The target is an ArsR family transcriptional regulator from Hyphomonadaceae.

Target sequence: MNDEIASSAFAALGHPNRIRVLRMLVRAGPDGLTVTSLRERLGVPATTFAHHLKALAEAKLVIQDKRGRELYSTANYPLIRDLASFLMVECCVDSACPPQIMETEKNLS

Starting antibody Fv, with VH and VL each numbered sequentially: VH: EVKLEESGGGLVQPGGSMKLSCAASGFTLSDYFMNWVRQSPEKGLEWVAEIDPDGKPDAIYYAESVKERFTILRDDSKSSVYLQMNSLRAEDTGIYYCSRMLEVDDTLYRFVMDVWGAGTTVTVSS VL: DIQMTQSPTSLSASVGETVTITCRTSENVYDRLTWYQQKQGKSPQVLVYNADNLFDGVPSRFSGSGSGTQYSLKINSLQPEDFGTYYCQHTYSKTITFGGGTKLEIK

Backbone model:
């Protein structure tokens, strides 16, 4: 994970509705949700929803799979986990790190 | 120049069988969902069946009224779609159209029946 | 199957008039609603998809609206070529359902 990849992914999360969509997919598990079910749960107009979903997919935070006339979206769990770890890697390496901070980094790695 | 041409209709007795054919030209059939839709004065347009691109078996759908009696098939090498109709009933009488599904929204993954044939008439009568 | 109820079943109108046709669905179809026009002796043609998007080549006097379980097709300033039968269709579920049709006749 480099700064450019991480920056693009976090920029895609720079909107409350995009965070909500990703969180819904994270909670749904590896089977994901249809585009229709996601929109239903988010409750926004179709064009607004399409814009948000496209931004997440372009950032690879969401993976899409065509199954018949349905489009399924799933969270990219490996990328999400790598982003969380990226922020905490080398926690406090230039100083003494409190136990609470070290425990947080261990749980994310 | 994109065209669909249905054939194989005619008169058949109740309980009989019939196979309809749909010849496609001007496009690559294997790229499209294909449908059969029938029409009668009593019911108007009634969707019958749909088959996925490339003939994937897990996305073949039937109307409840024809389920287990009708079979939709495709042969992409012959640019053709078929409807095998068994155990025919009077209520199956109508004009049978073949139609192509076109994707009109790649972000929301939406489809319309953009090309239809002229239809073939099926009459189920004793 | 999702029930599709069109109203009116038929209507008569003069060239230049504005008409509205409605389609009610038994459950929310989430704007997965398409309007087709069928002229006598012809196969259906797409007018409007996603409830309110005009298909390519369709005149702007046609417009769709609605959401949830209630949808409408409006035809402004009717032309002679607009007479025929109109059908709504959903593609929300694995099965596809058409409305019963609305026959638009010249007065």
């Amino acid at each position: 994970m480099n700064d450019e990849i991480a920056s693009s992914a976090f920029a895609a999360l720079g909107h409350p509705n995009r965070i909500r969509v990703l969180r819904m997919l994270v909670r749904a598990g590896p089977d994901g949700l249809t585009v229709t079910s996601l929109r239903e749960r988010l409750g926004v107009p179709a064009t607004t929803f399409a814009h948000h979903l496209k931004a997440l997919a372009e950032a690879k935070l969401v993976i899409q799979d065509k199954r018949g006339r349905e489009l399924y979206s799933t969270a990219n769990y490996p990328l999400i986990r790598d982003l969380a770890s990226f922020l905490m890697v080398e926690c406090c390496v230039d100083s003494a790190c409190p136990p609470q901070i070290m425990e947080t980094e261990k749980n994310l790695s | 120049e994109v065209k669909l041409e249905e054939s194989g209709g005619g008169l058949v007795q109740p309980g009989g069988s019939m196979k309809l054919s749909c010849a496609a030209s001007g496009f690559t059939l294997s790229d499209y969902f294909m449908n059969w839709v029938r029409q009668s004065p009593e019911k108007g347009l009634e969707w019958v069946a749909e088959i996925d691109p490339d003939g994937k078996p897990d996305a073949i759908y039937y109307a409840e009224s024809v389920k287990e009696r009708f079979t939709i098939l495709r042969d992409d090498s012959k640019s053709s779609v078929y409807l095998q109709m068994n155990s025919l009933r009077a209520e199956d009488t109508g004009i049978y159209y073949c139609s192509r599904m076109l994707e009109v929204d790649d972000t929301l993954y939406r489809f319309v029946m953009d090309v239809w044939g002229a239809g073939t008439t099926v009459t189920v009568s004793s | 199957d999702i029930q599709m109820t069109q109203s009116p079943t038929s209507l008569s109108a003069s060239v230049g008039e504005t008409v509205t046709i409605t389609c009610r669905t038994s459950e929310n179809v989430y704007d997965r609603l398409t309007w087709y026009q069928q002229k006598q002796g012809k196969s259906p043609q797409v007018l409007v998809y996603n409830a309110d998007n005009l298909f390519d080549g369709v005149p702007s006097r046609f417009s769709g609206s609605g959401s949830g379980t209630q949808y409408s097709l409006k035809i402004n300033s009717l032309q002679p070529e607009d007479f025929g039968t109109y059908y709504c269709q959903h593609t929300y579920s694995k099965t596809i359902t058409f409305g019963g049709g609305t026959k638009l006749e010249i007065k």

The structures and binding effects described here are a model's predictions, plausible estimates rather than measurements.

The first candidate carries VL Y30W, which leaves predicted binding about the same. In CDR-L1, the tyrosine rests against target Thr36 and Glu40 and hydrogen-bonds to Glu40. Tryptophan keeps the backbone hydrogen bond to Arg39 and lies against Arg39 and Glu40, but gives up the Thr36 contact and the Glu40 bond. The trade appears even, and the starting sequence remains the working design.

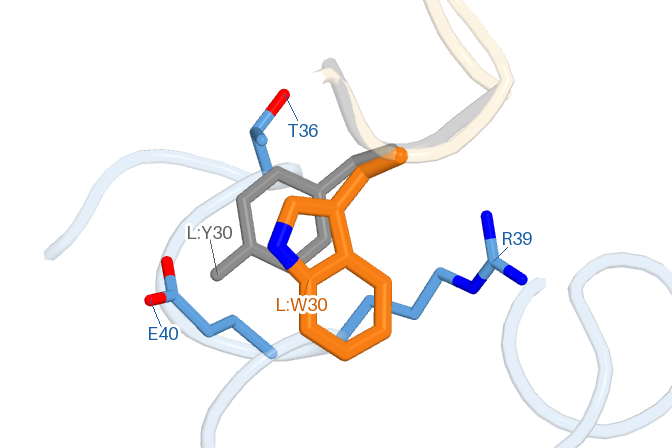
VL Y30W beside target Thr36, Arg39 and Glu40, with the old side chain gray, the new one orange and the target blue. Each close-up shows one of several predicted models, with close polar atoms joined by dashes; the description keeps to bonds found in a majority of the models.

Together, VH R110Y and VL S93G are predicted to boost binding. VH Arg110, in CDR-H3, holds a positive charge close to target Arg39, whereas the neutral tyrosine only grazes it. In CDR-L3, glycine keeps the backbone hydrogen bond to target Arg69 and adds one to Glu70, although VL Lys94 loses its bond to Arg69. Relieved repulsion and a more pliable backbone may both contribute. The pair enters the working design.

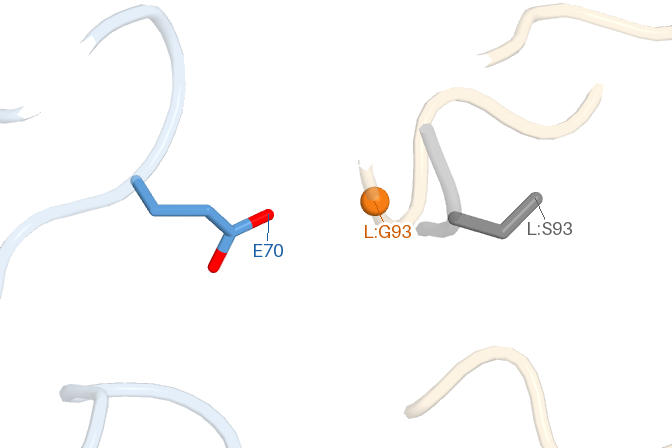
VL S93G near target Glu70.

With VH F33L, L108R and Y109F, the candidate ranks about level. Leucine at VH 33 keeps target Gly68 but loses Arg69. VH Leu108 had touched helical Ala46 and Ala50, while VH Tyr109 lay against Lys66, Arg69, Glu70 and Leu71 and hydrogen-bonded to the Gly68 backbone. Neither replacement holds a steady contact. VL Tyr92 gains contact with target Thr36, but the contacts do not explain why so much loss costs so little. The working design stands.

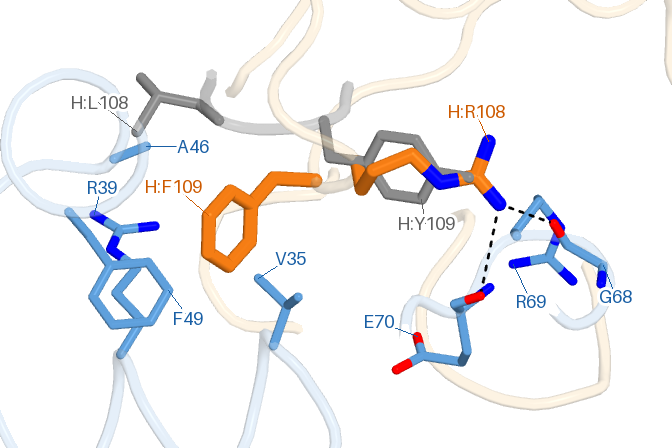
VH Y109F and L108R, with the old binder laid onto the new pose, among target Val35, Arg39, Ala46, Phe49 and Gly68 to Glu70.

Combining VH L108D with VL D31R and I96Q is predicted to diminish binding. VL Asp31 forms a salt bridge with target Arg39, which arginine cannot do. The new VH Asp108 takes over that bridge but abandons the alanines, while VL Gln96 still touches target Arg69. The binder shifts, and VH Tyr109 loses its hold on target Lys66 and Gly68. Relocating the bridge apparently fails to cover these losses, and the set is dropped.

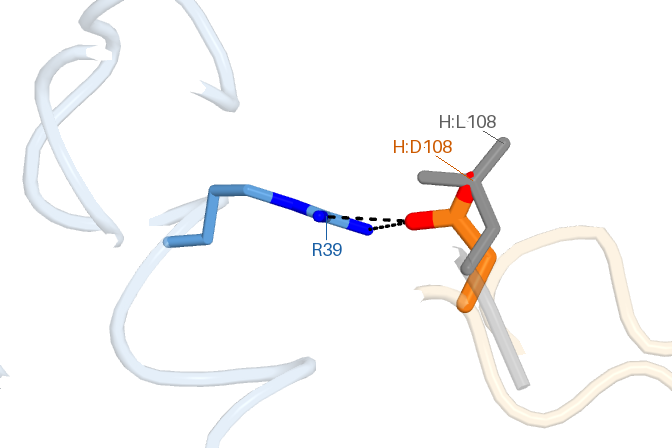
VH L108D by target Arg39, with the old binder laid onto the new pose.

VH E50Q, on its own, comes out behind in the prediction. This CDR-H2 glutamate forms a salt bridge with Arg69, in a target loop. Glutamine is nearly the same shape and still touches and hydrogen-bonds to Arg69, so the missing negative charge is the likely cause. Glutamate stays.

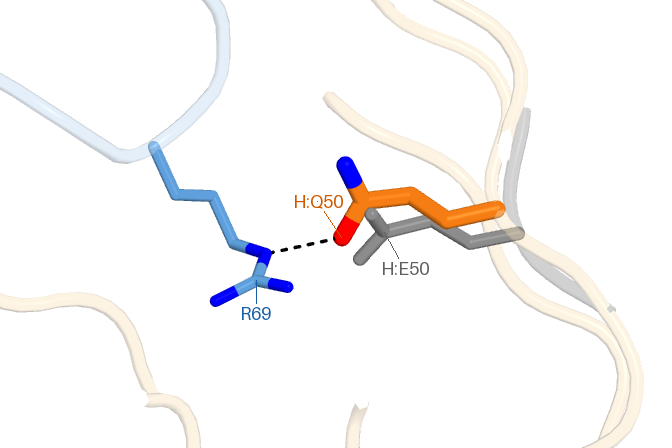
VH E50Q next to target Arg69.

Predicted binding is weaker with VH Y110H plus VL G93D and T95F. Histidine loses the tyrosine's light touch on target Arg39, and VL 95 only brushes Arg69 with either side chain. VL Asp93 keeps the backbone bond to Arg69 but loses the one to Glu70, an acidic neighbor that may repel it. VL Thr91 also loses its bond to Arg69. New contacts from VL Tyr30 and Tyr92 seem not to compensate, and nothing is kept.

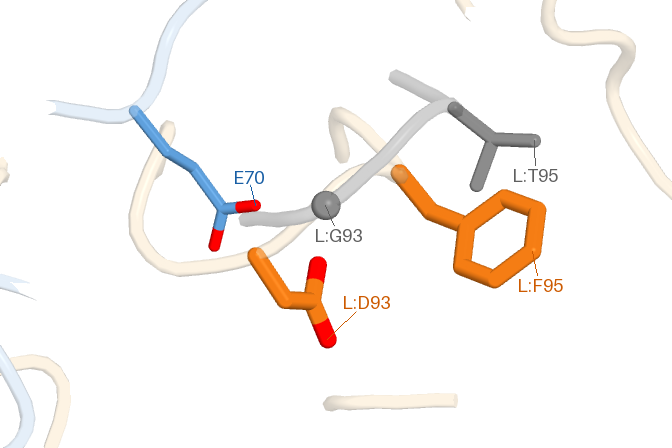
VL G93D and T95F near target Glu70.

The next candidate joins VH D52Q and V104T with VL Y30W, and it ranks better. VH 52 skims target Gly68 before and after, and VH 104 makes no lasting contact. The tryptophan now covers target Thr36, Arg39 and Glu40, adding a backbone hydrogen bond to Arg39. Elsewhere, VH Glu103 gains a salt bridge with target Lys66 and VL Tyr92 meets Thr36, though VL Arg32 comes near the like charge of Arg39. Y30W alone made no difference earlier, so the credit belongs to the group, and all three are carried forward.

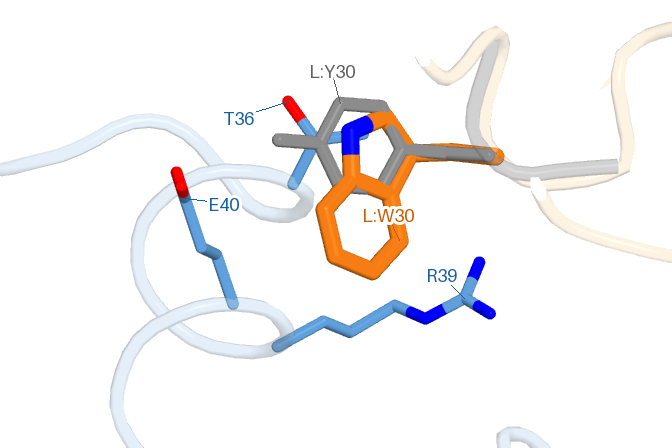
VL Y30W against target Thr36, Arg39 and Glu40, with the old binder laid onto the new pose.

VH L108S with VL D31I is predicted to destabilize the complex severely. The leucine had covered target Ala46, Phe49 and Ala50, a nonpolar patch poorly suited to small, polar serine. Isoleucine cannot reproduce the aspartate's salt bridge to target Arg39. Either loss could matter, but the model cannot place this binder reliably, so its contacts are unknown. Both are discarded.

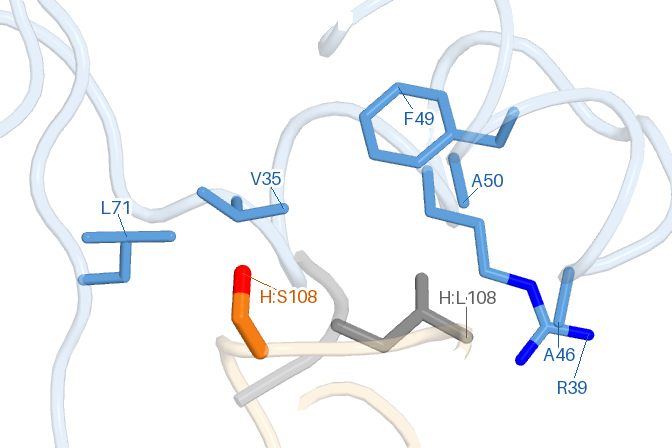
VH L108S with target Val35, Arg39, Ala46, Phe49, Ala50 and Leu71.

A candidate bearing VH A59G, L108Y and Y109N falls far behind in the prediction. VH 59 remains at the fringe of target Gly68. VH Tyr108 keeps the leucine's partners, adds Val35 and hydrogen-bonds to the Ala46 and Ala50 backbones. However, VH Asn109 trades the aromatic ring's broad contact for a bond to the target Leu71 backbone, and VH Tyr110 and VL Trp30 lose their hydrogen bonds to Arg39. These losses may outweigh the local gain. The working design is unchanged.

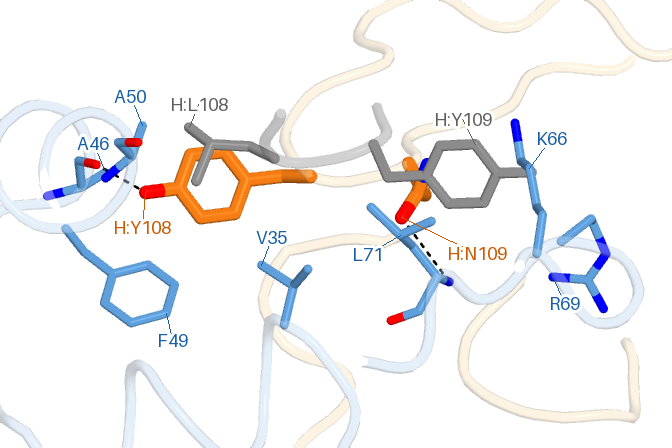
VH L108Y and Y109N among target Val35, Ala46, Phe49, Ala50, Lys66, Arg69 and Leu71.

VH F33Y, E50R and L108I together rank far worse, yielding no trustworthy arrangement of the complex. Previously, VH Phe33 lay against target Gly68 and Arg69, and VH Leu108 against the nonpolar patch. Those replacements are conservative, whereas E50R turns Arg69's salt-bridge partner into a like charge. That reversal is the natural suspect given E50Q, though it is not isolated here. None is retained.

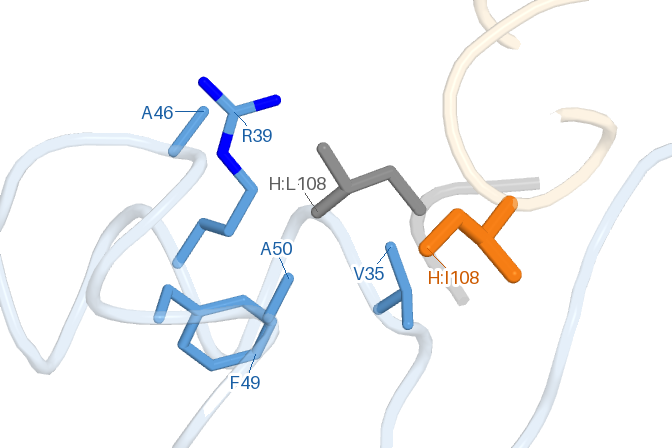
VH L108I, laid onto the earlier design's pose, near target Val35, Arg39, Ala46, Phe49 and Ala50.

The single replacement VH T107I is predicted to stabilize the complex. Threonine at this CDR-H3 position touches only target Ala50, while isoleucine also reaches Leu53 and Lys54 along the helix. It keeps threonine's branched shape but exchanges the hydroxyl for more hydrocarbon, which probably buries additional nonpolar surface. It joins the working design.

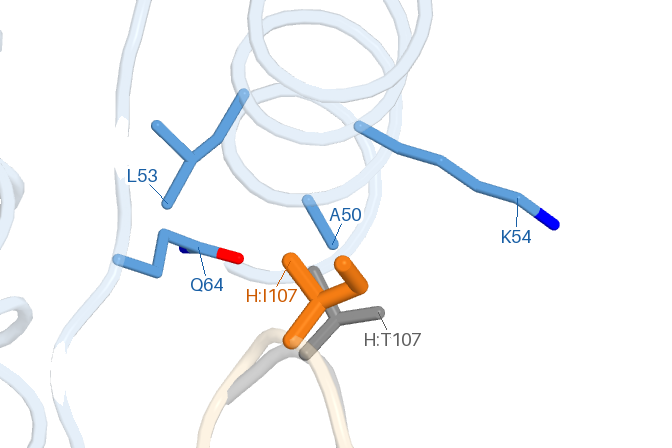
VH T107I with target Ala50, Leu53, Lys54 and Gln64.

With VH D106G, VH Y109F and VL D31S, predicted binding is much weaker, and no dependable placement emerges. VH Asp106 had only brushed target Leu71, but glycine may loosen CDR-H3. Phenylalanine lacks the hydroxyl that presumably bonds to target Gly68, and serine lacks the charge that pairs with Arg39. Y109F appeared earlier in a candidate that held level, so it cannot simply take the blame. The set is rejected.

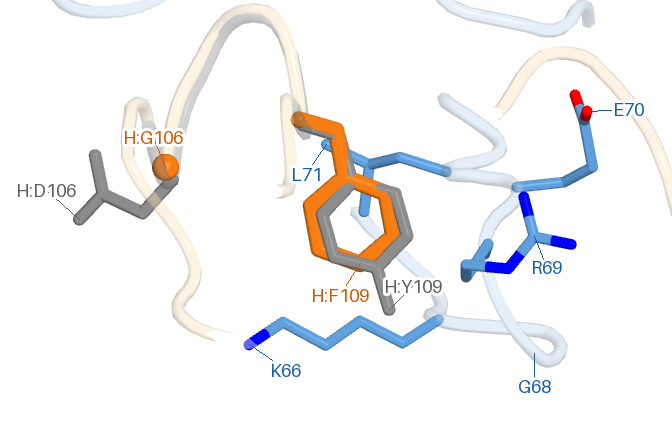
VH Y109F and D106G beside target Lys66 and Gly68 to Leu71.

VH K56R with VL R32Y and Y92L makes no clear difference to the prediction. VH 56 goes from no stable contact to grazing target Lys66. VL Tyr32 removes a positive charge near target Arg39 and settles against Thr36, while leucine at VL 92 largely surrenders its own Thr36 contact. Gain and loss may cancel, and the working design stays.

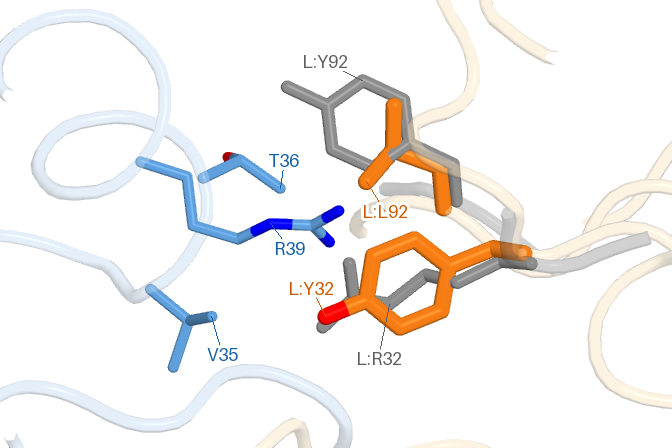
VL R32Y and Y92L near target Val35, Thr36 and Arg39.

Pairing VH K56R with VL T95I leaves the ranking essentially unchanged. The arginine again just reaches target Lys66, and isoleucine skims Arg69 as threonine did, while VL Lys94 regains its backbone bond to Arg69. Both positions seem too peripheral to matter much, and neither replacement is adopted.

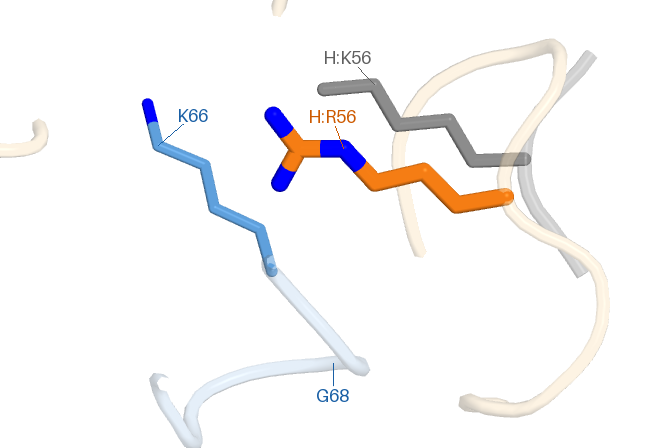
VH K56R near target Lys66 and Gly68.

VH Y109N, VL D31E and VL Y92R are jointly predicted to diminish binding. Glutamate preserves the salt bridge to target Arg39. Asparagine touches target Val35 and bonds to the Arg69 and Leu71 backbones, but lacks the tyrosine's wide coverage. VL Arg92 scarcely meets target Thr36, and VH Ile107 loses Lys54. Reduced packing plausibly outweighs the new hydrogen bonds, and the candidate is set aside.

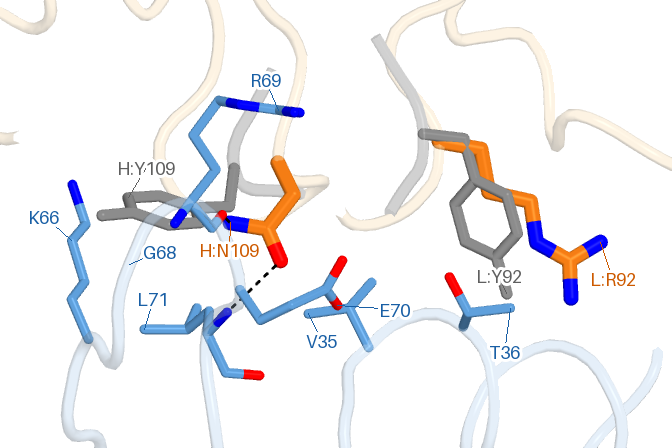
VH Y109N and VL Y92R with target Val35, Thr36, Lys66 and Gly68 to Leu71.

The best design overall carries VH D52Q, V104T, T107I and R110Y with VL Y30W and S93G. It ranks far better than the start, and its predicted interface is moderately confident.

Final sequence: VH: EVKLEESGGGLVQPGGSMKLSCAASGFTLSDYFMNWVRQSPEKGLEWVAEIQPDGKPDAIYYAESVKERFTILRDDSKSSVYLQMNSLRAEDTGIYYCSRMLETDDILYYFVMDVWGAGTTVTVSS VL: DIQMTQSPTSLSASVGETVTITCRTSENVWDRLTWYQQKQGKSPQVLVYNADNLFDGVPSRFSGSGSGTQYSLKINSLQPEDFGTYYCQHTYGKTITFGGGTKLEIK

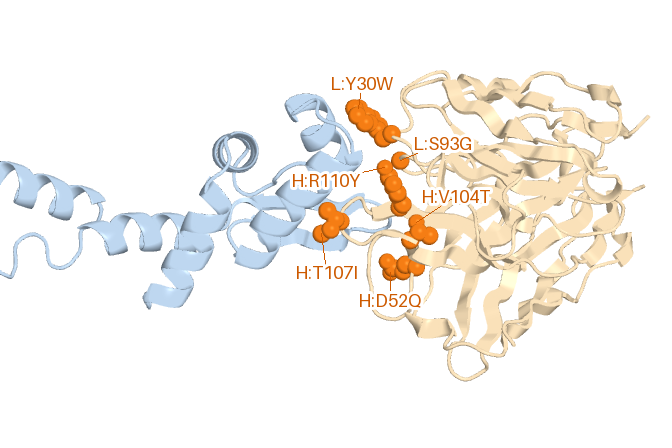
The final complex, with the target pale blue, the binder pale orange and the changed side chains as orange spheres.

Against this target, the predictions favor acidic partners for its exposed positive charges: VH Glu50 for Arg69, VL Asp31 for Arg39 and VH Glu103 for Lys66, with only the first tested alone. Around target Arg69 they retain VH Phe33, Tyr109 and Phe111, along with VL Ile96 and backbone bonds from VL Thr91 and Gly93. The target surface from Ala46 to Lys54 suits nonpolar side chains, namely VH Leu108 and especially Ile107, the one gain traced to a single replacement. Target Thr36, Arg39 and Glu40 accommodate the aromatic VL Trp30, VL Tyr92 and VH Tyr110.

The predictions disfavor removing the charge at VH 50. Less certainly, since the evidence comes from combined replacements, they also disfavor losing the acid at VL 31, placing small polar residues at VH 108 or 109, and putting an acid at VL 93 beside target Glu70.